The target was an RloB domain-containing protein from Actinomyces. Its site consisted mainly of two β-strand segments, flanked by helices and loops bearing both hydrophobic and charged side chains.

Target sequence: MTNGRVTENDYLQQLRQRTDRSRISVKVKVIDGDPLTVIKELEGPRSDLSDYKEVWIVVDHDGRDRHDFLAACRRLSSKRTVVHGVVSVPCFEVWLNAHYAPVKNYQNQADAQAHYRELTGLSSKDAKTLPDDFPRDKVTQAAARCHLPTDGLPEPDTQGPCPSTTMPHLLRSLGLL

Starting minibinder, 72 residues: GGAVLIEIREAPRALEELAAEAAGSPELERRLAAIYRMADEAEDRALKRILAESRSMEEVERRLRRYLRENR

Modelled complex:
């Protein structure tokens, strides 16, 4: 399995630069493995969760129910540190696509990825990257476009219908919405 | 597979003071941007010590760069 969170990491690293760094400090890490394995690492003795006010864990649905993952995030939360799970259904491209246009009624990950290629003009080989001209300033529009009109934005820490993502709640917490 | 973690904490108060100092100066804003990138990688105690002991934004940048080189 590739460590292919390049697009997510690139996007989130760029978001970090746009936060008010005089008020918050933001660290972005990619962790390999199944979402529940990531949770087990955060439960371990080397965990530094208590050093942070908030931790957001961003995952794809990828055709797998994530209710156990979201429950685990809730269990990790404490008075000192709130742990949030963000599920993009079917995948992170739902959020990226919404920066360009309203999302379509994707049936699966391949549909969302095909729409990403159409919107960006990237080839299949390059479609695991964020284009240089990605419309980063369109986050407000993306928040309105990242779900079907009849569905609305799901509540934080929930898995919504396909297509959806709860990325807008993370952006709000970062002060970027 | 995998996940991306975004870990958020309050910035040390001294960074707000540096931001105010840099406002309106492109040179100082570039320096502050470098400081922010390095601060994200520094342990909280080390960052706070460097901020407290440094007399200028240039010194903060220089000390953070040295710290990161020596600690990773």
């Amino acid at each position: 399995m590739t460590n292919g969170r390049v697009t997510e990491n690139d996007y989130l690293q760029q978001l970090r630069q746009r936060t008010d760094r005089s008020r918050i400090s933001v660290k972005v890490k990619v962790i390999d493995g199944d979402p529940l394995t990531v949770i087990k690492e955060l439960e371990g003795p080397r965990s530094d969760l208590s050093d942070y006010k908030e931790v957001w864990i961003v995952v794809d649905h990828d055709g797998r129910d994530r209710h156990d993952f979201l429950a685990a995030c809730r269990r990790l939360s404490s008075k000192r540190t709130v742990v949030h799970g963000v599920v993009s259904v079917p995948c992170f491209e739902v959020w990226l696509n919404a920066h360009y246009a309203p999302v379509k009624n994707y049936q699966n990950q391949a549909d969302a990825q095909a729409h990403y290629r159409e919107l960006t003009g990237l080839s299949s080989k390059d479609a695991k990257t964020l284009p240089d001209d990605f419309p980063r300033d369109k986050v407000t529009q993306a928040a309105a476009r990242c779900h079907l009109p009849t569905d609305g934005l799901p509540e934080p820490d929930t898995q919504g219908p396909c297509p959806s993502t709860t990325m807008p709640h993370l952006l709000r917490s970062l002060g970027l919405l | 597979g995998g996940a991306v973690l975004i870990e958020i904490r309050e910035a040390p108060r001294a960074l707000e003071e540096l931001a105010a100092e840099a406002a309106g100066s492109p040179e100082l804003e570039r320096r502050l941007a470098a400081i922010y990138r390095m601060a994200d990688e520094a342990e909280d105690r080390a960052l706070k010590r460097i901020l407290a002991e440094s007399r200028s934004m240039e010194e903060v940048e220089r000390r953070l760069r040295r710290y990161l080189r020596e600690n990773r």

The binder's strand, residues 3 to 10, hydrogen-bonded to the backbone of both target segments, while its second helix lay against target Arg16 and Arg21. All structures and binding effects described here were computed, not measured. Each variant made one substitution in the baseline, the best design up to that point.

## G2P

By the model's reckoning, G2P bound about as well as the starting baseline. In the binder's opening loop, glycine had made backbone hydrogen bonds to target Arg5 and Gly33. Proline, which lacks an amide hydrogen, instead rested against Arg5 and Val30, perhaps an even trade. Glycine stayed.

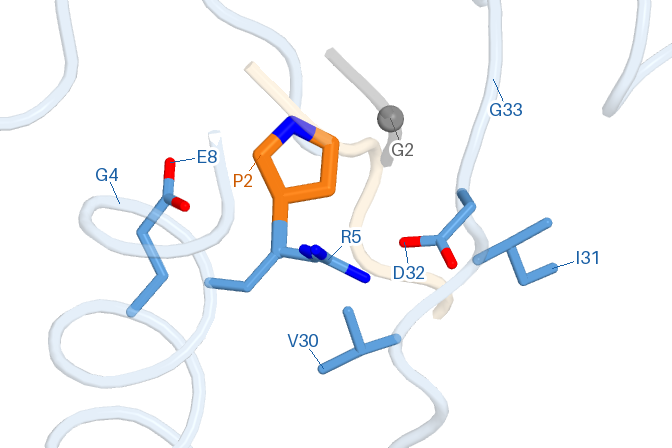
G2P near target Arg5, Val30 and Gly33, with the old side chain gray, the new one orange and target residues blue. Throughout, dashed lines are the polar contacts of just the one model drawn; the text follows the consensus of the predictions, so the two can differ.

## R9N

Predicted binding after R9N was essentially unchanged. Asparagine preserved this strand position's backbone bond to target Ser25 and its contact with Tyr52, exchanging packing against Ser25 for hydrogen bonds to the Asp51 and Lys53 backbones. Arginine's charge therefore seemed dispensable, though the baseline kept it.

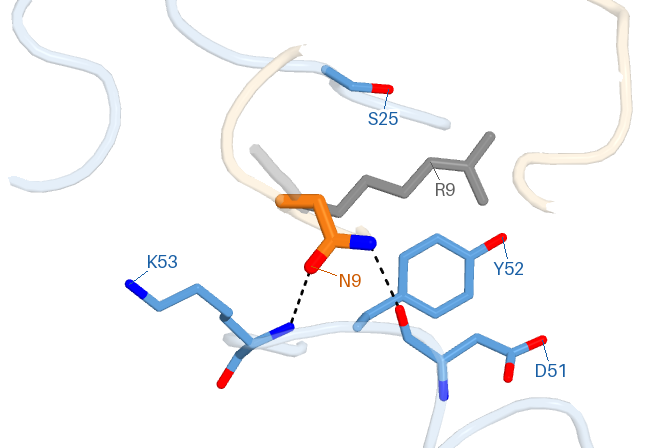
R9N with target Ser25, Asp51, Tyr52 and Lys53.

## V4D

As for V4D, it bound about the same in the model. Aspartate retained valine's contacts with target Arg5 and Leu12 and the strand's backbone bond to Val58, adding a salt bridge to Arg5. The cost of stripping water from the carboxylate may have cancelled that gain, and valine remained.

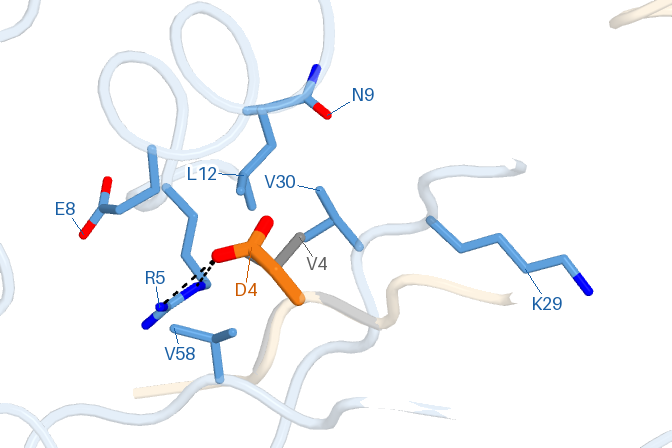
V4D with target Arg5, Leu12 and Val58.

## V4W

The model judged V4W roughly as good a binder as the baseline. The broad indole left target Arg5 and spread across Glu8, Asn9, Leu12 and Val28 through Val30, while binder Ile6 lost its packing against target Trp56. Position 4 appeared tolerant, with little reward for added surface. Tryptophan was not adopted.

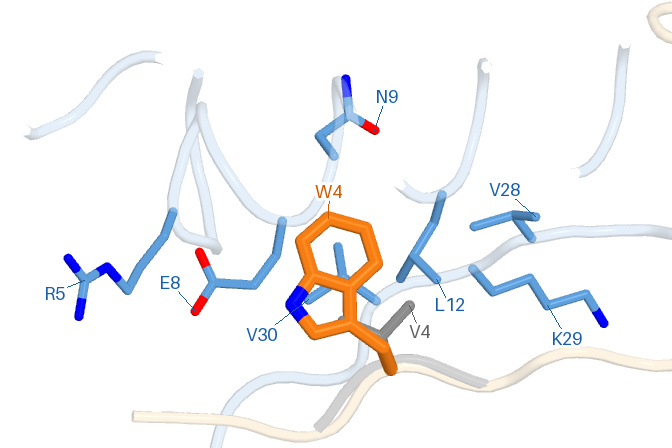
V4W with target Glu8, Asn9, Leu12 and Val30.

## E7Y

Computed binding after E7Y was stronger, making this variant the baseline. On the binder's strand, glutamate had formed a salt bridge with target Lys29 but sat near the like charge of Asp48. Tyrosine kept the packing against Lys29, Tyr52 and Val55 and extended it to Lys27. Relieving repulsion and laying a ring against the lysines' hydrocarbon stems plausibly outweighed the lost bridge.

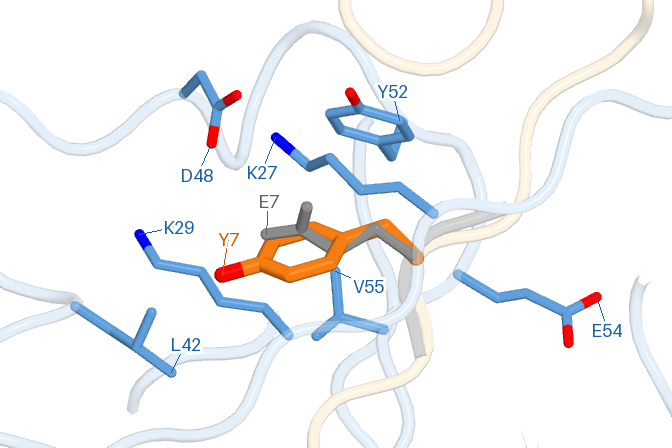
E7Y with target Lys27, Lys29, Asp48, Tyr52 and Val55.

## E10D

With E10D, the prediction was for similar binding. At the end of the binder's strand, glutamate had only grazed target Arg23, whereas the shorter aspartate formed a salt bridge with Lys53. Competition from water may have left that pair worth little. Glutamate was retained.

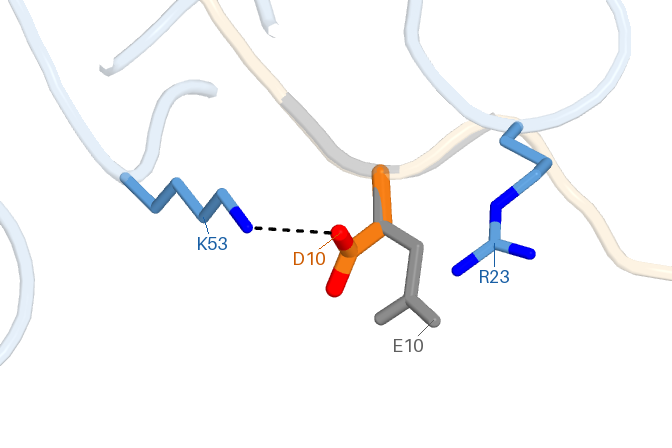
E10D with target Arg23 and Lys53.

## A19Y

By the model's estimate, A19Y was a weaker binder than the baseline. Alanine in the binder's first helix had scarcely reached target Ser22. Tyrosine settled against that serine, and binder Tyr36 lost contact with it. The new ring may have displaced a more useful interaction, and it was dropped.

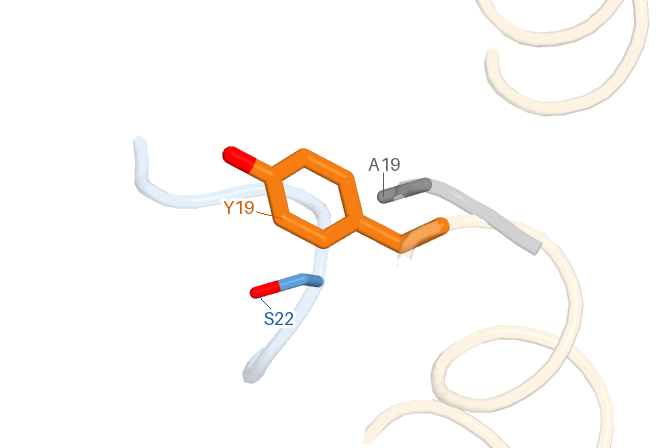
A19Y beside target Ser22.

## D44T

Modelled binding after D44T was weaker, so aspartate stayed. Neither residue at this third-helix position touched the target consistently, leaving no direct explanation. Binder Tyr36 did lose its hydrogen bond and packing with target Arg21, suggesting an indirect shift in how the helices sat.

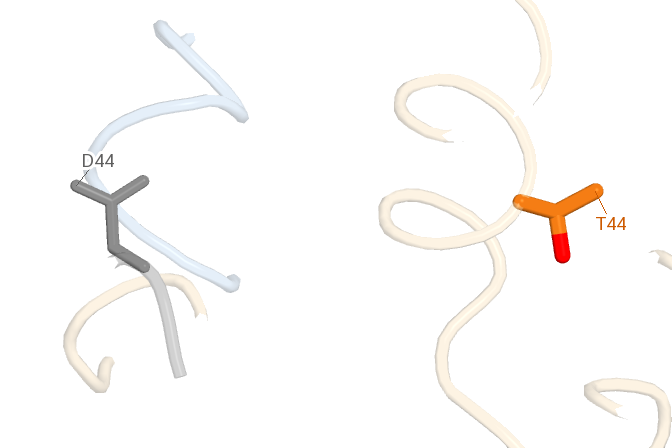
D44T, with the old binder overlaid on the new pose and no target residue near enough to draw.

## A11L

As for A11L, it was predicted to bind worse and was set aside. In the loop after the binder's strand, leucine kept alanine's backbone bond to target Arg23 and contacts with Arg23 and Ile24, and also reached Ser25. However, binder Tyr36 parted from target Arg21, and binder Asp40 from target Val26. The added bulk probably nudged the second helix.

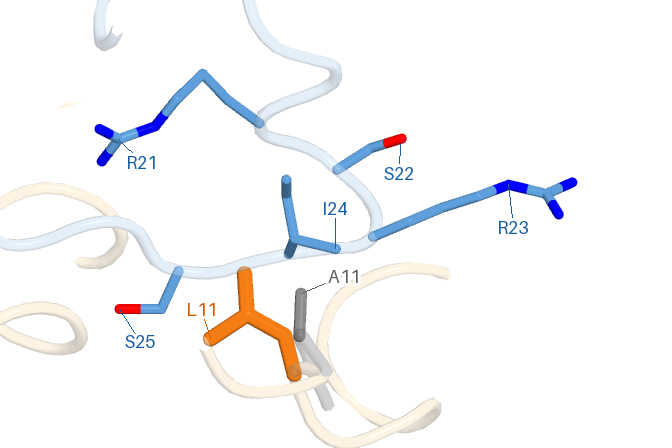
A11L with target Arg21 through Ser25.

## E10K

The model placed E10K below the baseline, which stood. Where glutamate had brushed target Arg23, lysine made a salt bridge to Glu54 and hydrogen-bonded to Ser173. Meanwhile, binder Leu5, Arg9 and Ala11 lost packing against target Val38, Ser25 and Ile24, respectively. The new polar contacts may have come at the expense of the strand's fit.

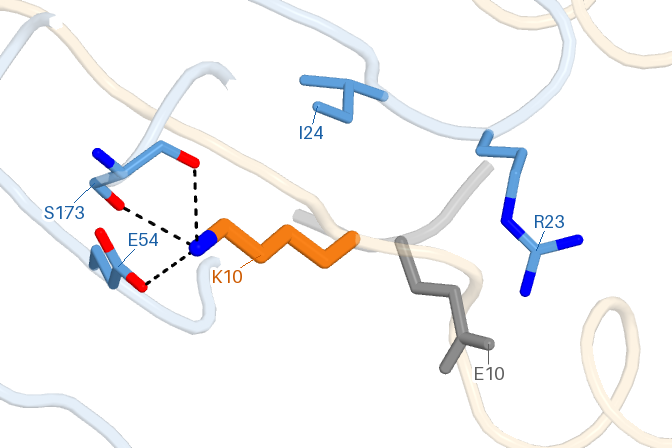
E10K with target Arg23, Ile24, Glu54 and Ser173.

## I6A

Predicted binding after I6A was stronger, and the substitution joined E7Y in the baseline. Alanine surrendered isoleucine's hydrophobic contacts with target Leu12, Trp56 and Leu170, keeping only the backbone bond to Trp56. Binder Ile8 now leaned on that tryptophan instead. Removing hydrophobic contact usually hurts, so isoleucine may have crowded the middle of the strand, although the contacts alone did not establish this.

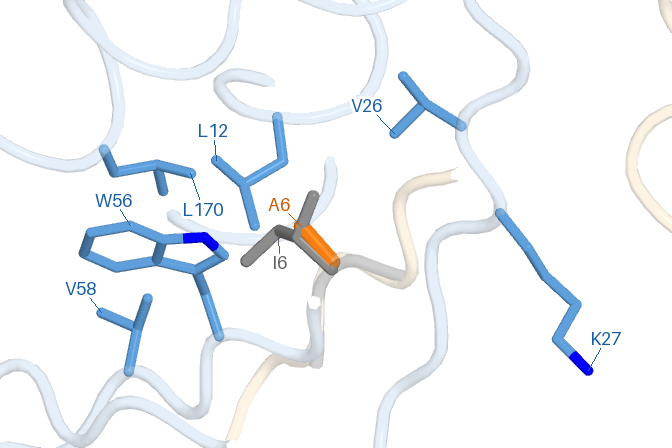
I6A with target Leu12, Trp56 and Leu170.

## A11D

With A11D, the prediction was for far worse binding, and alanine stayed. Ala11 in the binder had nestled against target Arg23 and Ile24, but the variant could not be placed reliably, so its contacts were unknown. Together with A11L, this suggested a snug spot suited to a small, uncharged residue.

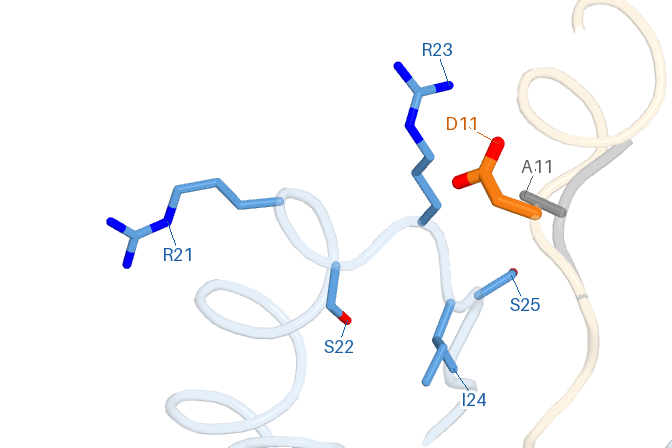
A11D with target Arg23, Ile24 and Ser25.

## Y7A

By the model's reckoning, Y7A was a weaker binder than the baseline. Alanine held the backbone bond to target Lys27 and still touched Tyr52, but lost the ring's packing against Lys27, Lys29 and Val55. Since alanine is also uncharged, tyrosine apparently contributed more than relief from target Asp48. Tyrosine was kept.

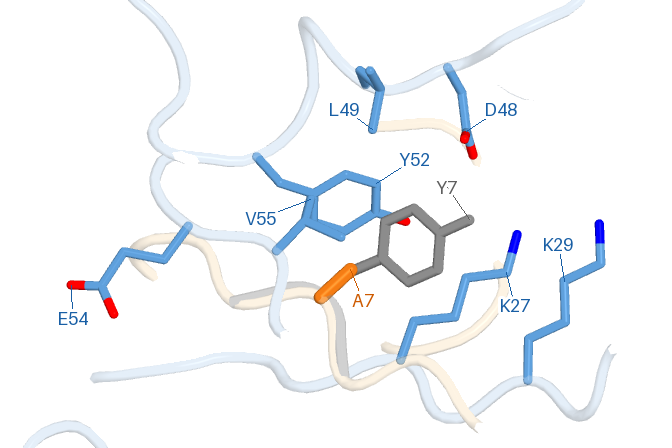
Y7A with target Lys27, Lys29, Tyr52 and Val55.

## E43K

Computed binding after E43K was weaker. This binder loop glutamate had lain near target Asp51, so reversing its charge looked favorable, yet lysine touched Asp51 without forming a salt bridge. Binder Asp40 also lost its bridge to target Arg21, and binder Glu41 its contact with target Lys27. Those losses may have outweighed any local relief, and glutamate remained.

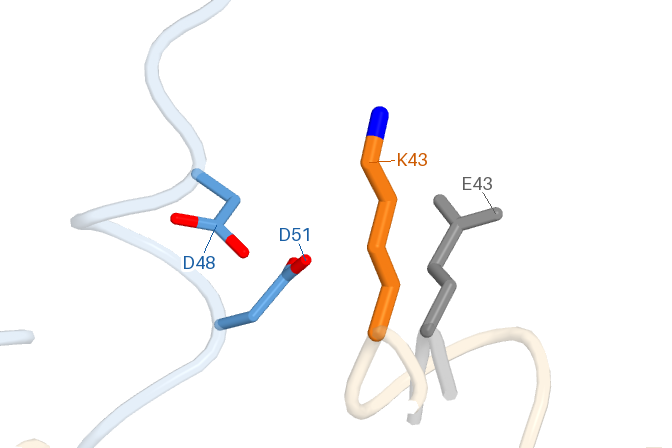
E43K with target Asp48 and Asp51.

## D40M

As for D40M, it bound far worse in the model and was discarded. From the binder's second helix, aspartate had formed salt bridges with target Arg16 and Arg21 and hydrogen bonds with Ser25, Val26 and Tyr52. Methionine, lacking a carboxylate, made no lasting contact. That polar network probably anchored the helix.

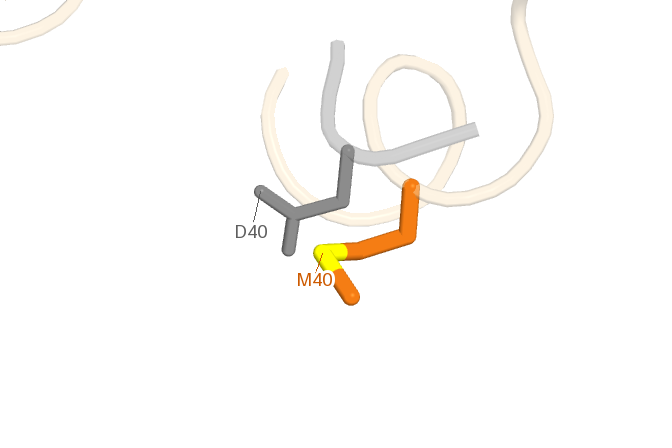
D40M, with the old binder overlaid on the new pose and no target residue within drawing range.

## I8F

The model rated I8F a far weaker binder than the baseline. Isoleucine on the binder's strand had fitted against target Trp56 and Leu174, with backbone bonds to Lys53 and Glu54. Phenylalanine yielded no trustworthy arrangement of the complex, so overcrowding by its rigid ring was only a plausible explanation. Isoleucine stayed.

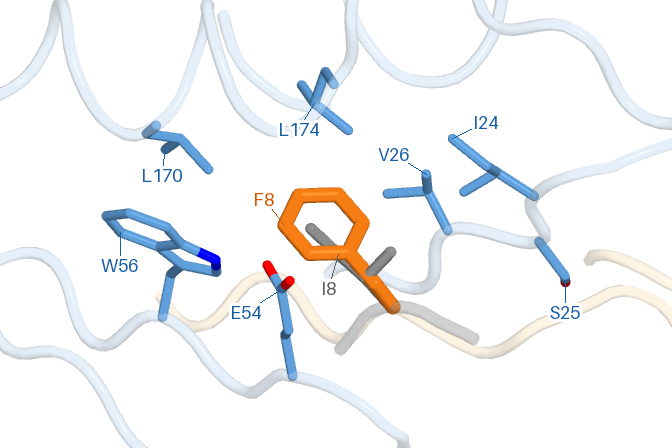
I8F with target Glu54, Trp56 and Leu174.

## R37D

Predicted binding after R37D was far stronger, and the substitution entered the baseline. Arginine on the binder's second helix had hovered at the edge of target Arg16 and Arg21, positive beside positive. Aspartate formed salt bridges with both and a hydrogen bond with Gln17, while binder Asp40 kept its own bridges. Turning repulsion into attraction likely explained the gain.

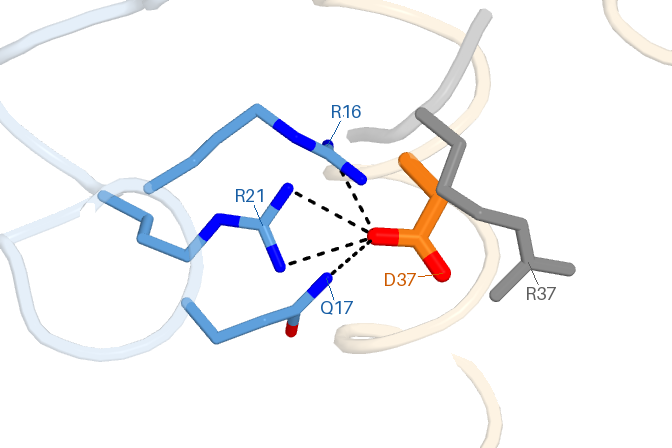
R37D with target Arg16, Gln17 and Arg21.

## What the target wanted

The best design combined I6A, E7Y and R37D. It had a confidently modelled interface and was predicted to bind far better than the start.

Final sequence: GGAVLAYIREAPRALEELAAEAAGSPELERRLAAIYDMADEAEDRALKRILAESRSMEEVERRLRRYLRENR

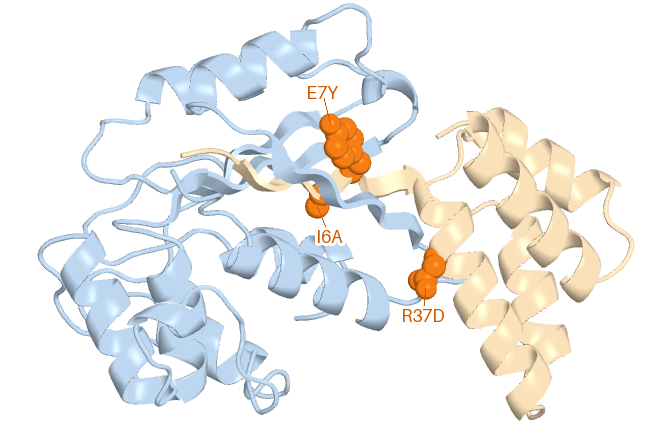
The final complex, with the target pale blue, the binder pale orange and side chains differing from the start as orange spheres.

The predictions favored a binder strand paired through its backbone with both target segments, carrying side chains sized to each spot. That meant alanine at position 6, tyrosine at 7 against target Lys27 and Lys29, isoleucine at 8 against target Trp56 and Leu174, and alanine just beyond the strand at 11. Binder Leu5 occupied a hydrophobic patch but was never varied, while positions 2, 4 and 9 tolerated the substitutions tried. On the second helix, the predictions favored aspartates at 37 and 40, facing target Arg16 and Arg21.

They disfavored extra bulk at binder positions 6, 8, 11 and 19, an acid at 7 or 11, positive charge at 10, 37 or 43, and loss of the aspartate at 40 or 44. New contacts alone were a poor guide, because several came with losses elsewhere in the interface.